The target is the CRISPR-associated endoribonuclease Cas2 from Desulfovibrionaceae: MFMSKITRHLIAYDISCDKERYKVSKILEGFGFRVQESVFECDLTTQLKGRLIAKLEHLQIETGFVSIYPLGSHKPKDIGNAPPRINENYSFVI

The starting binder is a 113-residue nanobody: DVQLQASGGGSVQAGGSLRLSCVASQNIDDFYFMGWYRQVPGSQRERVALISEDDATYAGSVEGRFTISRDNAKNSIYLQMNNLKPEDSAVYYCRAYYDGFYWGQGTQVTVSS

A model of the two together, with the target as the first chain:
């Protein structure tokens, strides 16, 4: 097996219960960085992605959902005064 | 391709027990988690129990009555269902995550009063 590749993911959630939403955000803080109010970017290997999904599933969220979008090498185009993206020079703390 | 085969369903009186089995076509050591879901016609599938290497979690409605377990040597997970109630009647599905989500065929559980 060759070494797992790191792939950029966008993770967005729409959860109405404050307690459930807080738990999701705390898990995501361990895997990546918040880029908008309910949106994180996470650079994940296959193993990290599996661990993240398992943690989210164990929360048993009932008041919404979490969506995970692999971005690959694509970079967002920002309109408006978006803050600089640290990711391009960022070292991962995994 | 991951294939999951669920079995062990049947008819039982309220208060009875059943044990569901789900056999995977490959080594379940590779799965990040597996679990059981159930569905009553006209409703969405409901999460019943989930097991990973480090944890097992249960829906509130079954906690204390159902136990999920794994047997890596048999590439299987199980759901021991005790003190069954009529509201537990459903088709039960096994689910796993490896490189994507996989579903098994359902097994019918019917609990009569």
């Amino acid at each position: 097996m060759f070494m797992s590749k790191i792939t950029r993911h966008l993770i967005a959630y729409d959860i109405s219960c404050d307690k459930e939403r807080y738990k999701v955000s705390k898990i995501l803080e361990g895997f990546g960085f918040r880029v908008q109010e309910s949106v994180f970017e996470c650079d994940l290997t296959t193993q990290l992605k599996g661990r993240l999904i398992a943690k989210l599933e164990h929360l048993q969220i009932e008041t919404g959902f979490v969506s995970i979008y692999p971005l690959g090498s694509h970079k967002p185009k920002d309109i408006g005064n978006a803050p600089p993206r640290i990711n391009e020079n960022y070292s991962f703390v995994i | 391709d991951v294939q999951l085969q669920a079995s062990g369903g049947g008819s039982v009186q309220a208060g009875g027990s059943l044990r569901l089995s789900c056999v995977a076509s490959q080594n379940i050591d590779d799965f990040y988690f597996m679990g059981w879901y159930r569905q009553v016609p006209g409703s969405q599938r409901e999460r019943v129990a989930l097991i990973s290497e480090d944890d097992a979690t249960y829906a509130g409605s079954v906690e204390g009555r159902f136990t999920i377990s794994r047997d890596n040597a048999k590439n299987s997970i199980y759901l021991q269902m005790n003190n069954l109630k009529p509201e537990d009647s459903a088709v039960y599905y096994c689910r796993a995550y490896y490189d994507g989500f996989y579903w098994g065929q359902g097994t019918q559980v019917t609990v009569s009063s």

The site is a mostly helical stretch of Cas2, running from Thr46 to His58 and into a loop at Gln60 and Ile61. Numbering is sequential along each chain, with no antibody scheme. The binding changes described here are computer predictions, as are the structures; nothing is measured.

In the starting design, the nanobody's CDR1 loop sets Tyr32 against target Gln47 and Gly50, and Phe33 against target Ile53, Ala54 and Glu57. From CDR3, Tyr97 and Phe101 also lean on Ile53, while Arg95 joins framework Arg47 in forming salt bridges to Glu57. CDR2 gathers around target His58 and uses its backbone to hydrogen bond with target Gln60. Each variant is made from the best design so far, called the parent.

With F33N and S52Q, the nanobody ends up with weaker predicted binding. In the parent, Phe33 covers a partly hydrophobic patch of the helix, and Ser52 hydrogen bonds to target His58. The variant cannot be placed on Cas2 with confidence, so its contacts are unknown. A polar asparagine may suit that patch poorly, and glutamine may be too long to copy the serine's bond.

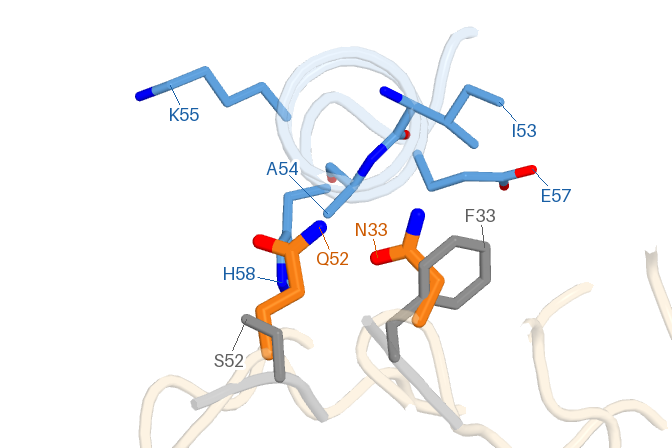
F33N and S52Q laid onto the parent's pose near target Ile53, Ala54, Glu57 and His58, with old side chains gray, new ones orange and target residues blue. Throughout, dashed lines are the polar contacts of just the one model drawn; the text counts only contacts that most of the models share.

Grafting L50Y and F101I onto the parent loosens its predicted grip. Binder Leu50 normally rests against target Glu57 and His58, and binder Phe101 against target Ile53. No reliable pose emerges for the variant. Tyrosine could crowd the first spot, or isoleucine could fall short of the second.

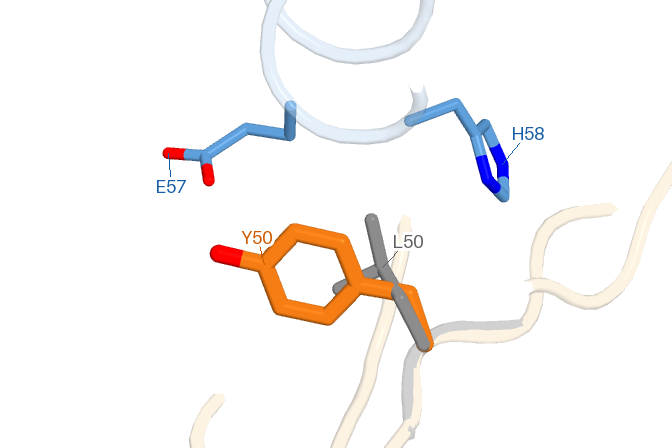
L50Y laid onto the parent's pose beside target Glu57 and His58.

According to the prediction, the variant with Y32S and F33L binds worse than the parent. Both edits remove aromatic rings that lie along the target helix, between Gln47 and Glu57. Losing that much surface at once may be the cost, but the variant's placement is uncertain and neither edit can be singled out.

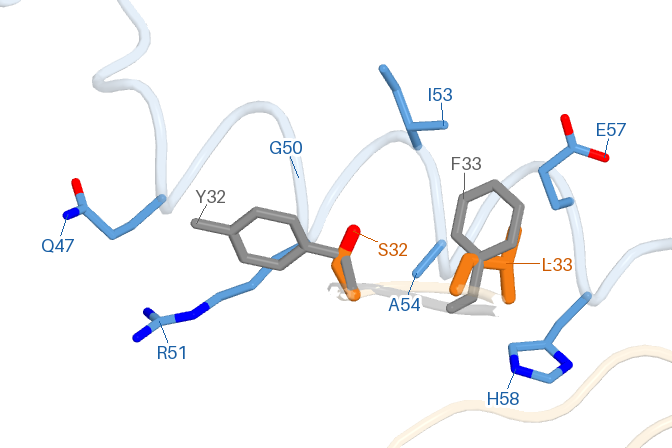
Y32S and F33L overlaid on the parent's pose, with target Gln47, Gly50, Ile53, Ala54 and Glu57.

If T57Q and Y58Q go ahead, the parent is expected to remain the better binder. Its Thr57 touches target His58 and hydrogen bonds to it, while its Tyr58 makes a backbone hydrogen bond to target Gln60. The variant has no dependable pose. A backbone bond can in principle survive a side-chain swap, so replacing the short threonine with a long, flexible glutamine is the more natural suspect.

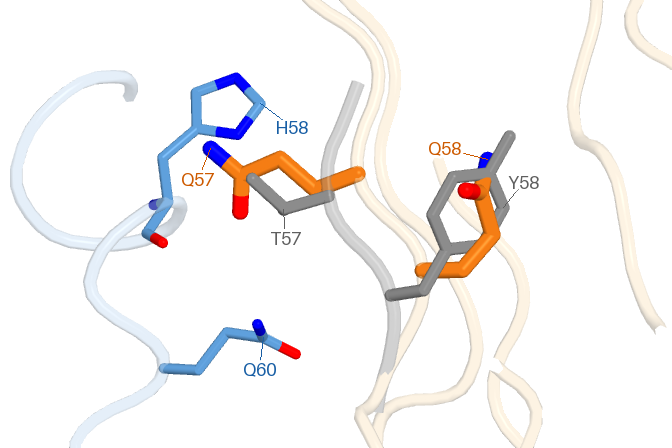
T57Q and Y58Q overlaid on the parent's pose near target His58 and Gln60.

As for Y32L with A59K, the nanobody ends up binding worse in the prediction. Leucine replaces the ring that meets target Gln47 and Gly50, and lysine adds a long, charged chain where binder Ala59 makes a backbone bond to target Gln60. Either could disturb the fit, and there is no trustworthy pose to decide between them. The starting design is still the parent.

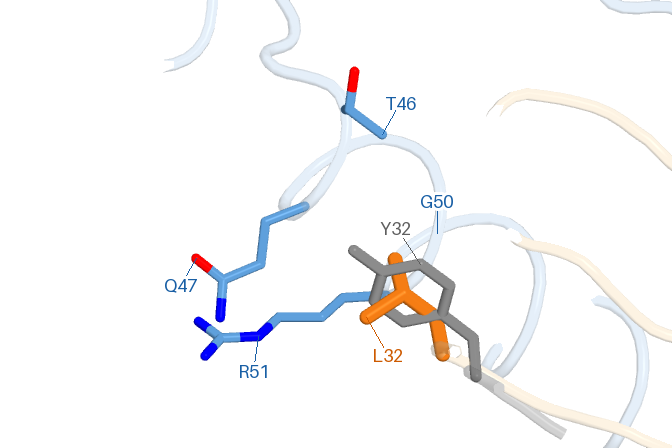
Y32L beside target Thr46, Gln47, Gly50 and Arg51.

Adding F33L and G100D to the parent greatly improves its predicted grip. Binder Leu33 keeps the phenylalanine's contacts with target Ala54 and Glu57 but gives up Ile53. In CDR3, neither glycine nor aspartate at position 100 touches the target consistently, so the contacts do not explain the gain. The smaller leucine may let the surfaces settle together, and aspartate may restrain the loop. Both edits are carried forward.

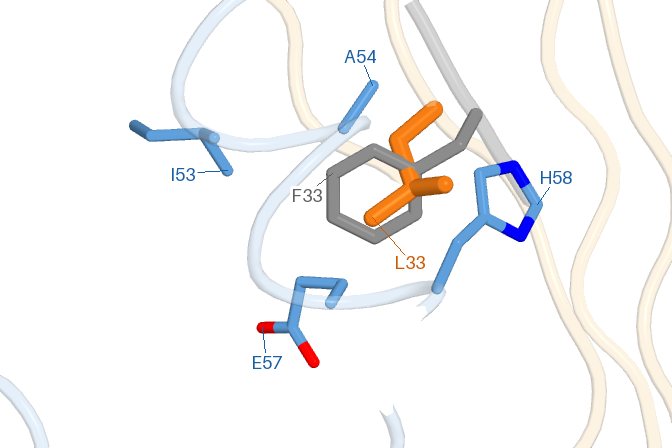
F33L facing target Ile53, Ala54, Glu57 and His58.

The prediction has the variant with Y32F and T57Y binding far worse than this new parent, with no clear placement on Cas2. Y32F only removes a hydroxyl from the ring beside target Gln47 and Gly50. T57Y puts a large ring where a small side chain hydrogen bonds to target His58, which seems the likelier disruption.

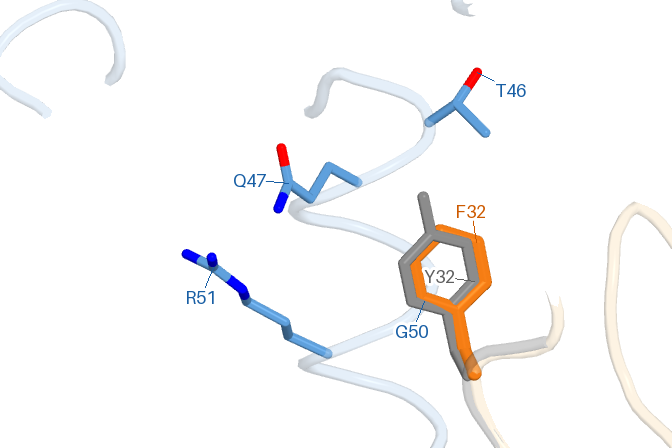
Y32F near target Thr46, Gln47, Gly50 and Arg51.

If Y32S is made alone, the variant is expected to roughly match the parent. Binder Ser32 still touches target Gly50 but no longer reaches Gln47, so the ring appears dispensable here. The same serine and Leu33 fared poorly together without Asp100, which suggests that these edits depend on their background. With nothing gained, the parent keeps Tyr32.

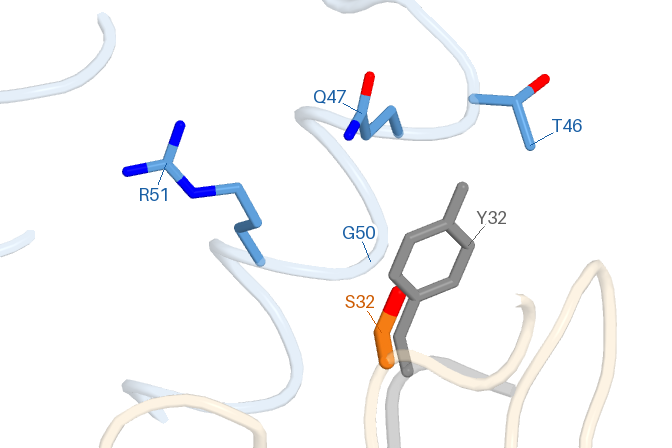
Y32S with target Thr46, Gln47, Gly50 and Arg51.

With L50T and I51D, predicted binding ends up weaker. Binder Thr50 loses the leucine's contacts with target Glu57 and His58, and Asp51 loses the isoleucine's faint touch on His58. The effect spreads through CDR2: Ser52 no longer hydrogen bonds to His58, Asp55 no longer rests against it, and Tyr58 drops its backbone bond to target Gln60. Making these hydrophobic neighbors polar plausibly unsettles the whole loop.

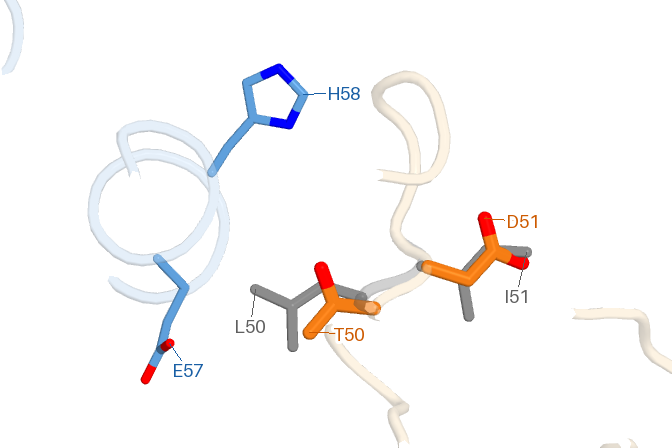
L50T and I51D beside target Glu57 and His58.

Grafting I28V and D30S onto the parent tightens its modelled grip. These CDR1 edits shorten a hydrophobic side chain and remove a negative charge. Neither position has a lasting contact with Cas2 before or after, so the contacts offer no explanation, though an indirect effect on loop shape is possible. The pair joins the parent.

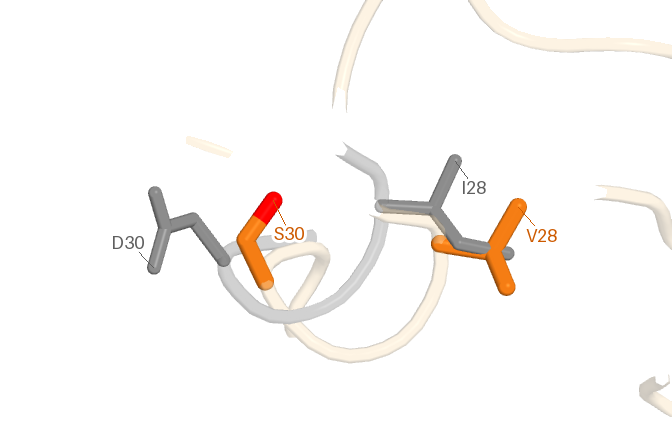
I28V and D30S, with no target residue close enough to draw.

According to the prediction, the F101Y variant binds better than the parent. Binder Phe101 lies against target Ile53, whereas Tyr101 hydrogen bonds to target Glu57. The only chemical difference is a hydroxyl, a good donor for a carboxylate, so the new bond is the likely source of the gain. Tyr101 is carried forward, joining the binder's arginines around the same glutamate.

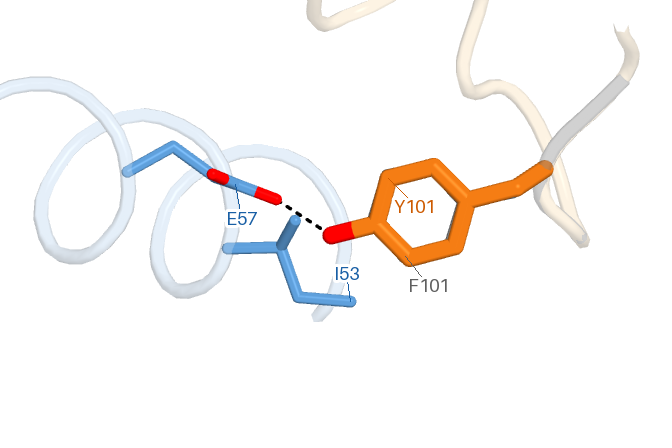
F101Y next to target Ile53 and Glu57.

If A56H and Y101R go in, the parent is predicted to be by far the better binder. Its Ala56 only grazes target His58, while its Tyr101 supplies the new bond to Glu57. The variant finds no convincing pose. Arginine might seem a natural partner for glutamate, but binder Arg47 and Arg95 are already there, and more positive charge may be unwelcome. The larger histidine could also crowd CDR2.

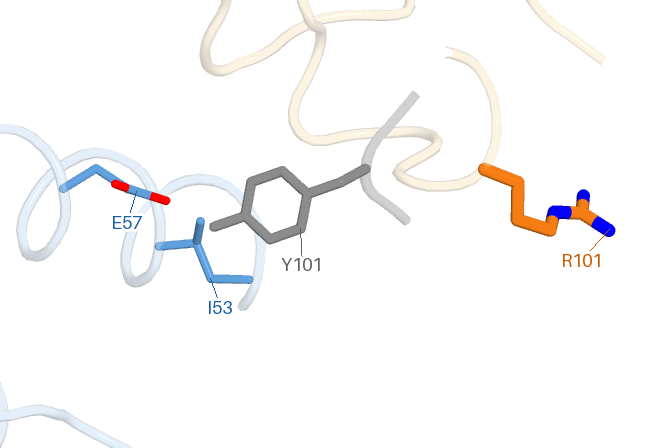
Y101R laid onto the parent's pose near target Ile53 and Glu57.

As for S52Y with T57L, the nanobody ends up with far weaker computed binding. In the parent, both small hydroxyl side chains touch target His58 and hydrogen bond to it. The new contacts cannot be read reliably, but leucine has no hydroxyl and tyrosine holds its own much farther out, so probably neither can reproduce that close arrangement.

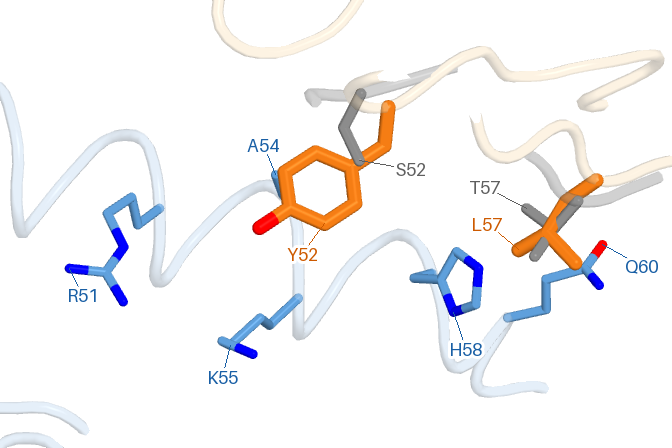
S52Y and T57L among target Ala54, Lys55, His58 and Gln60.

Putting L33F into the parent sharply loosens its predicted grip. The restored phenylalanine regains target Ile53 and keeps Ala54 and Glu57, so touching more of the helix is no guarantee of a better design. This single edit shows that Leu33 matters in the current background, even with Asp100 present. The contacts do not say why; perhaps the rigid ring keeps neighboring residues from seating well.

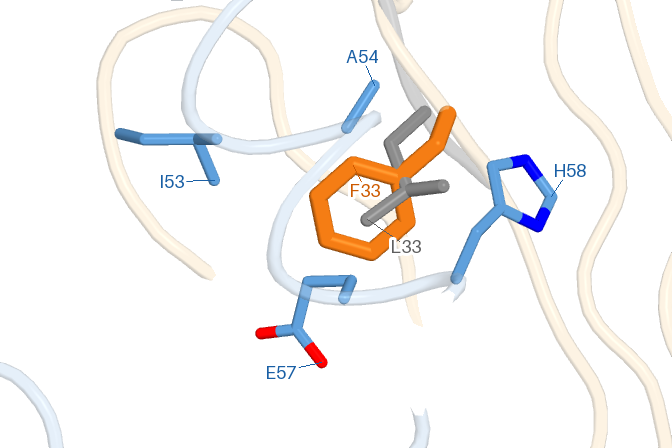
L33F facing target Ile53, Ala54, Glu57 and His58.

By the prediction, the variant with L50I and Y58N binds about as well as the parent. Binder Ile50 still meets target Glu57 and His58, and binder Asn58 keeps the backbone bond to target Gln60. Nearby in CDR2, Ser52 and Thr57 stop nestling against His58 but retain their hydrogen bonds, and Thr57 picks up contact with Gln60. A similar hydrophobe and an intact backbone bond seem to be enough. The parent stays as it is.

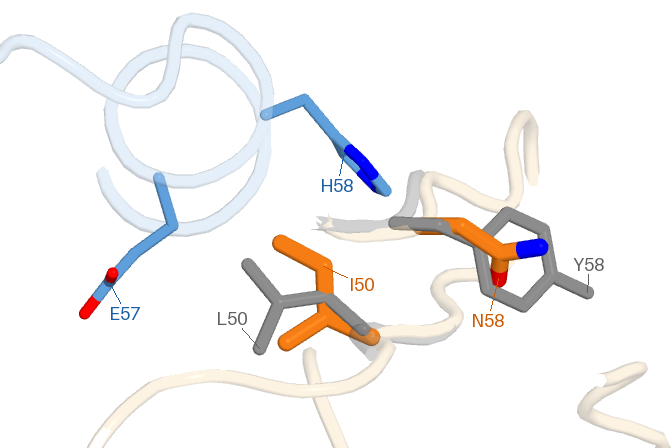
L50I and Y58N near target Glu57 and His58.

If I51P and Y98F go ahead, the variant is expected to fall far behind the parent. Binder position 51 moves from a faint touch on target His58 to a backbone hydrogen bond with it, while position 98 loses its slight contact with target Thr46. Meanwhile His58 loses its hydrogen bond from binder Ser52 and its packing with binder Asp55 and Thr57. Proline restricts the backbone and may reshape CDR2 at a cost the new bond cannot repay, although Y98F may contribute too.

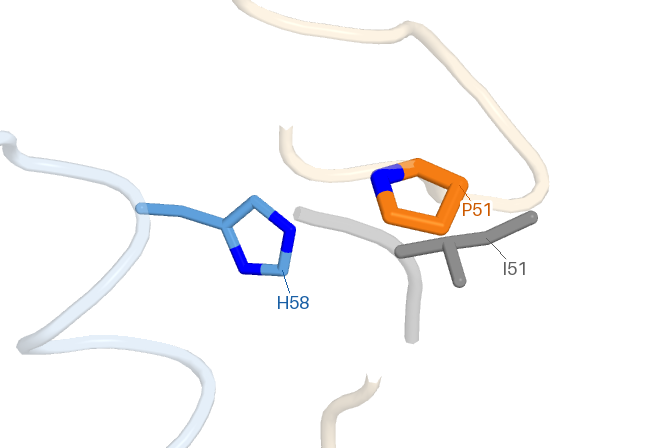
I51P beside target His58.

With Y58F and Y101M, the nanobody ends up binding far worse in the prediction. Binder Phe58 preserves the backbone bond to target Gln60, but Met101 only brushes target Ile53 and Glu57, and the tyrosine's hydrogen bond is gone. Since position 58 has already accepted asparagine alongside L50I, the loss more probably comes from position 101.

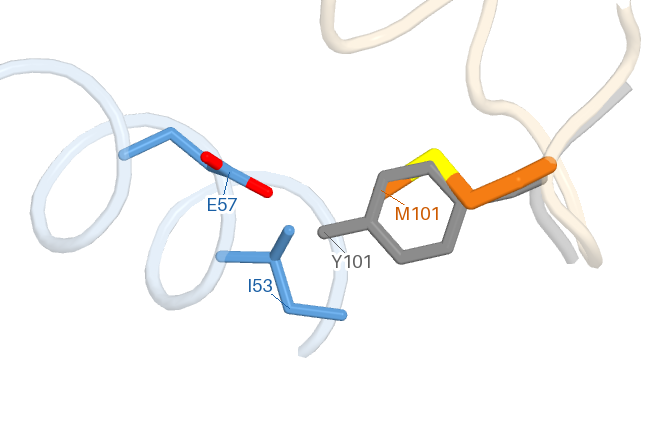
Y101M near target Ile53 and Glu57.

The best design overall carries I28V, D30S, F33L, G100D and F101Y. It is predicted to bind far better than the starting nanobody, though confidence in its modelled interface is only moderate.

Its sequence is: DVQLQASGGGSVQAGGSLRLSCVASQNVDSFYLMGWYRQVPGSQRERVALISEDDATYAGSVEGRFTISRDNAKNSIYLQMNNLKPEDSAVYYCRAYYDDYYWGQGTQVTVSS

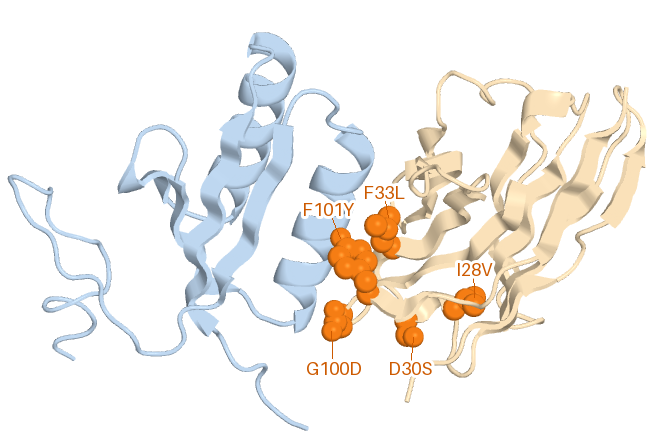
The whole final complex, with Cas2 pale blue, the nanobody pale orange and the side chains that differ from the start shown as orange spheres.

The predictions favor a binder organized around target Glu57 and His58. Glu57 takes salt bridges from binder Arg47 and Arg95, which are never varied, and a hydrogen bond from position 101, where tyrosine beats phenylalanine. His58 sits among binder Ser52, Asp55 and Thr57, and appears to prefer short hydroxyl side chains at 52 and 57. Every variant that enlarges either fares worse, though always with a second edit present.

For packing, the predictions favor medium-sized aliphatic side chains on the binder: leucine at 33, and leucine or isoleucine at 50. Binder Tyr97, also unvaried, covers target Gly50 and Ile53. There seems to be more freedom at binder position 32, and at 58, which holds target Gln60 through a backbone bond. The binder's Val28, Ser30 and Asp100 arrive in successful pairs, but their individual value is unknown.

The changes to avoid in the binder, by these predictions, are phenylalanine at 33 and loss of the tyrosine at 101. Paired edits also argue against aspartate or proline at 51, both of which come with a loss of CDR2 contacts around target His58.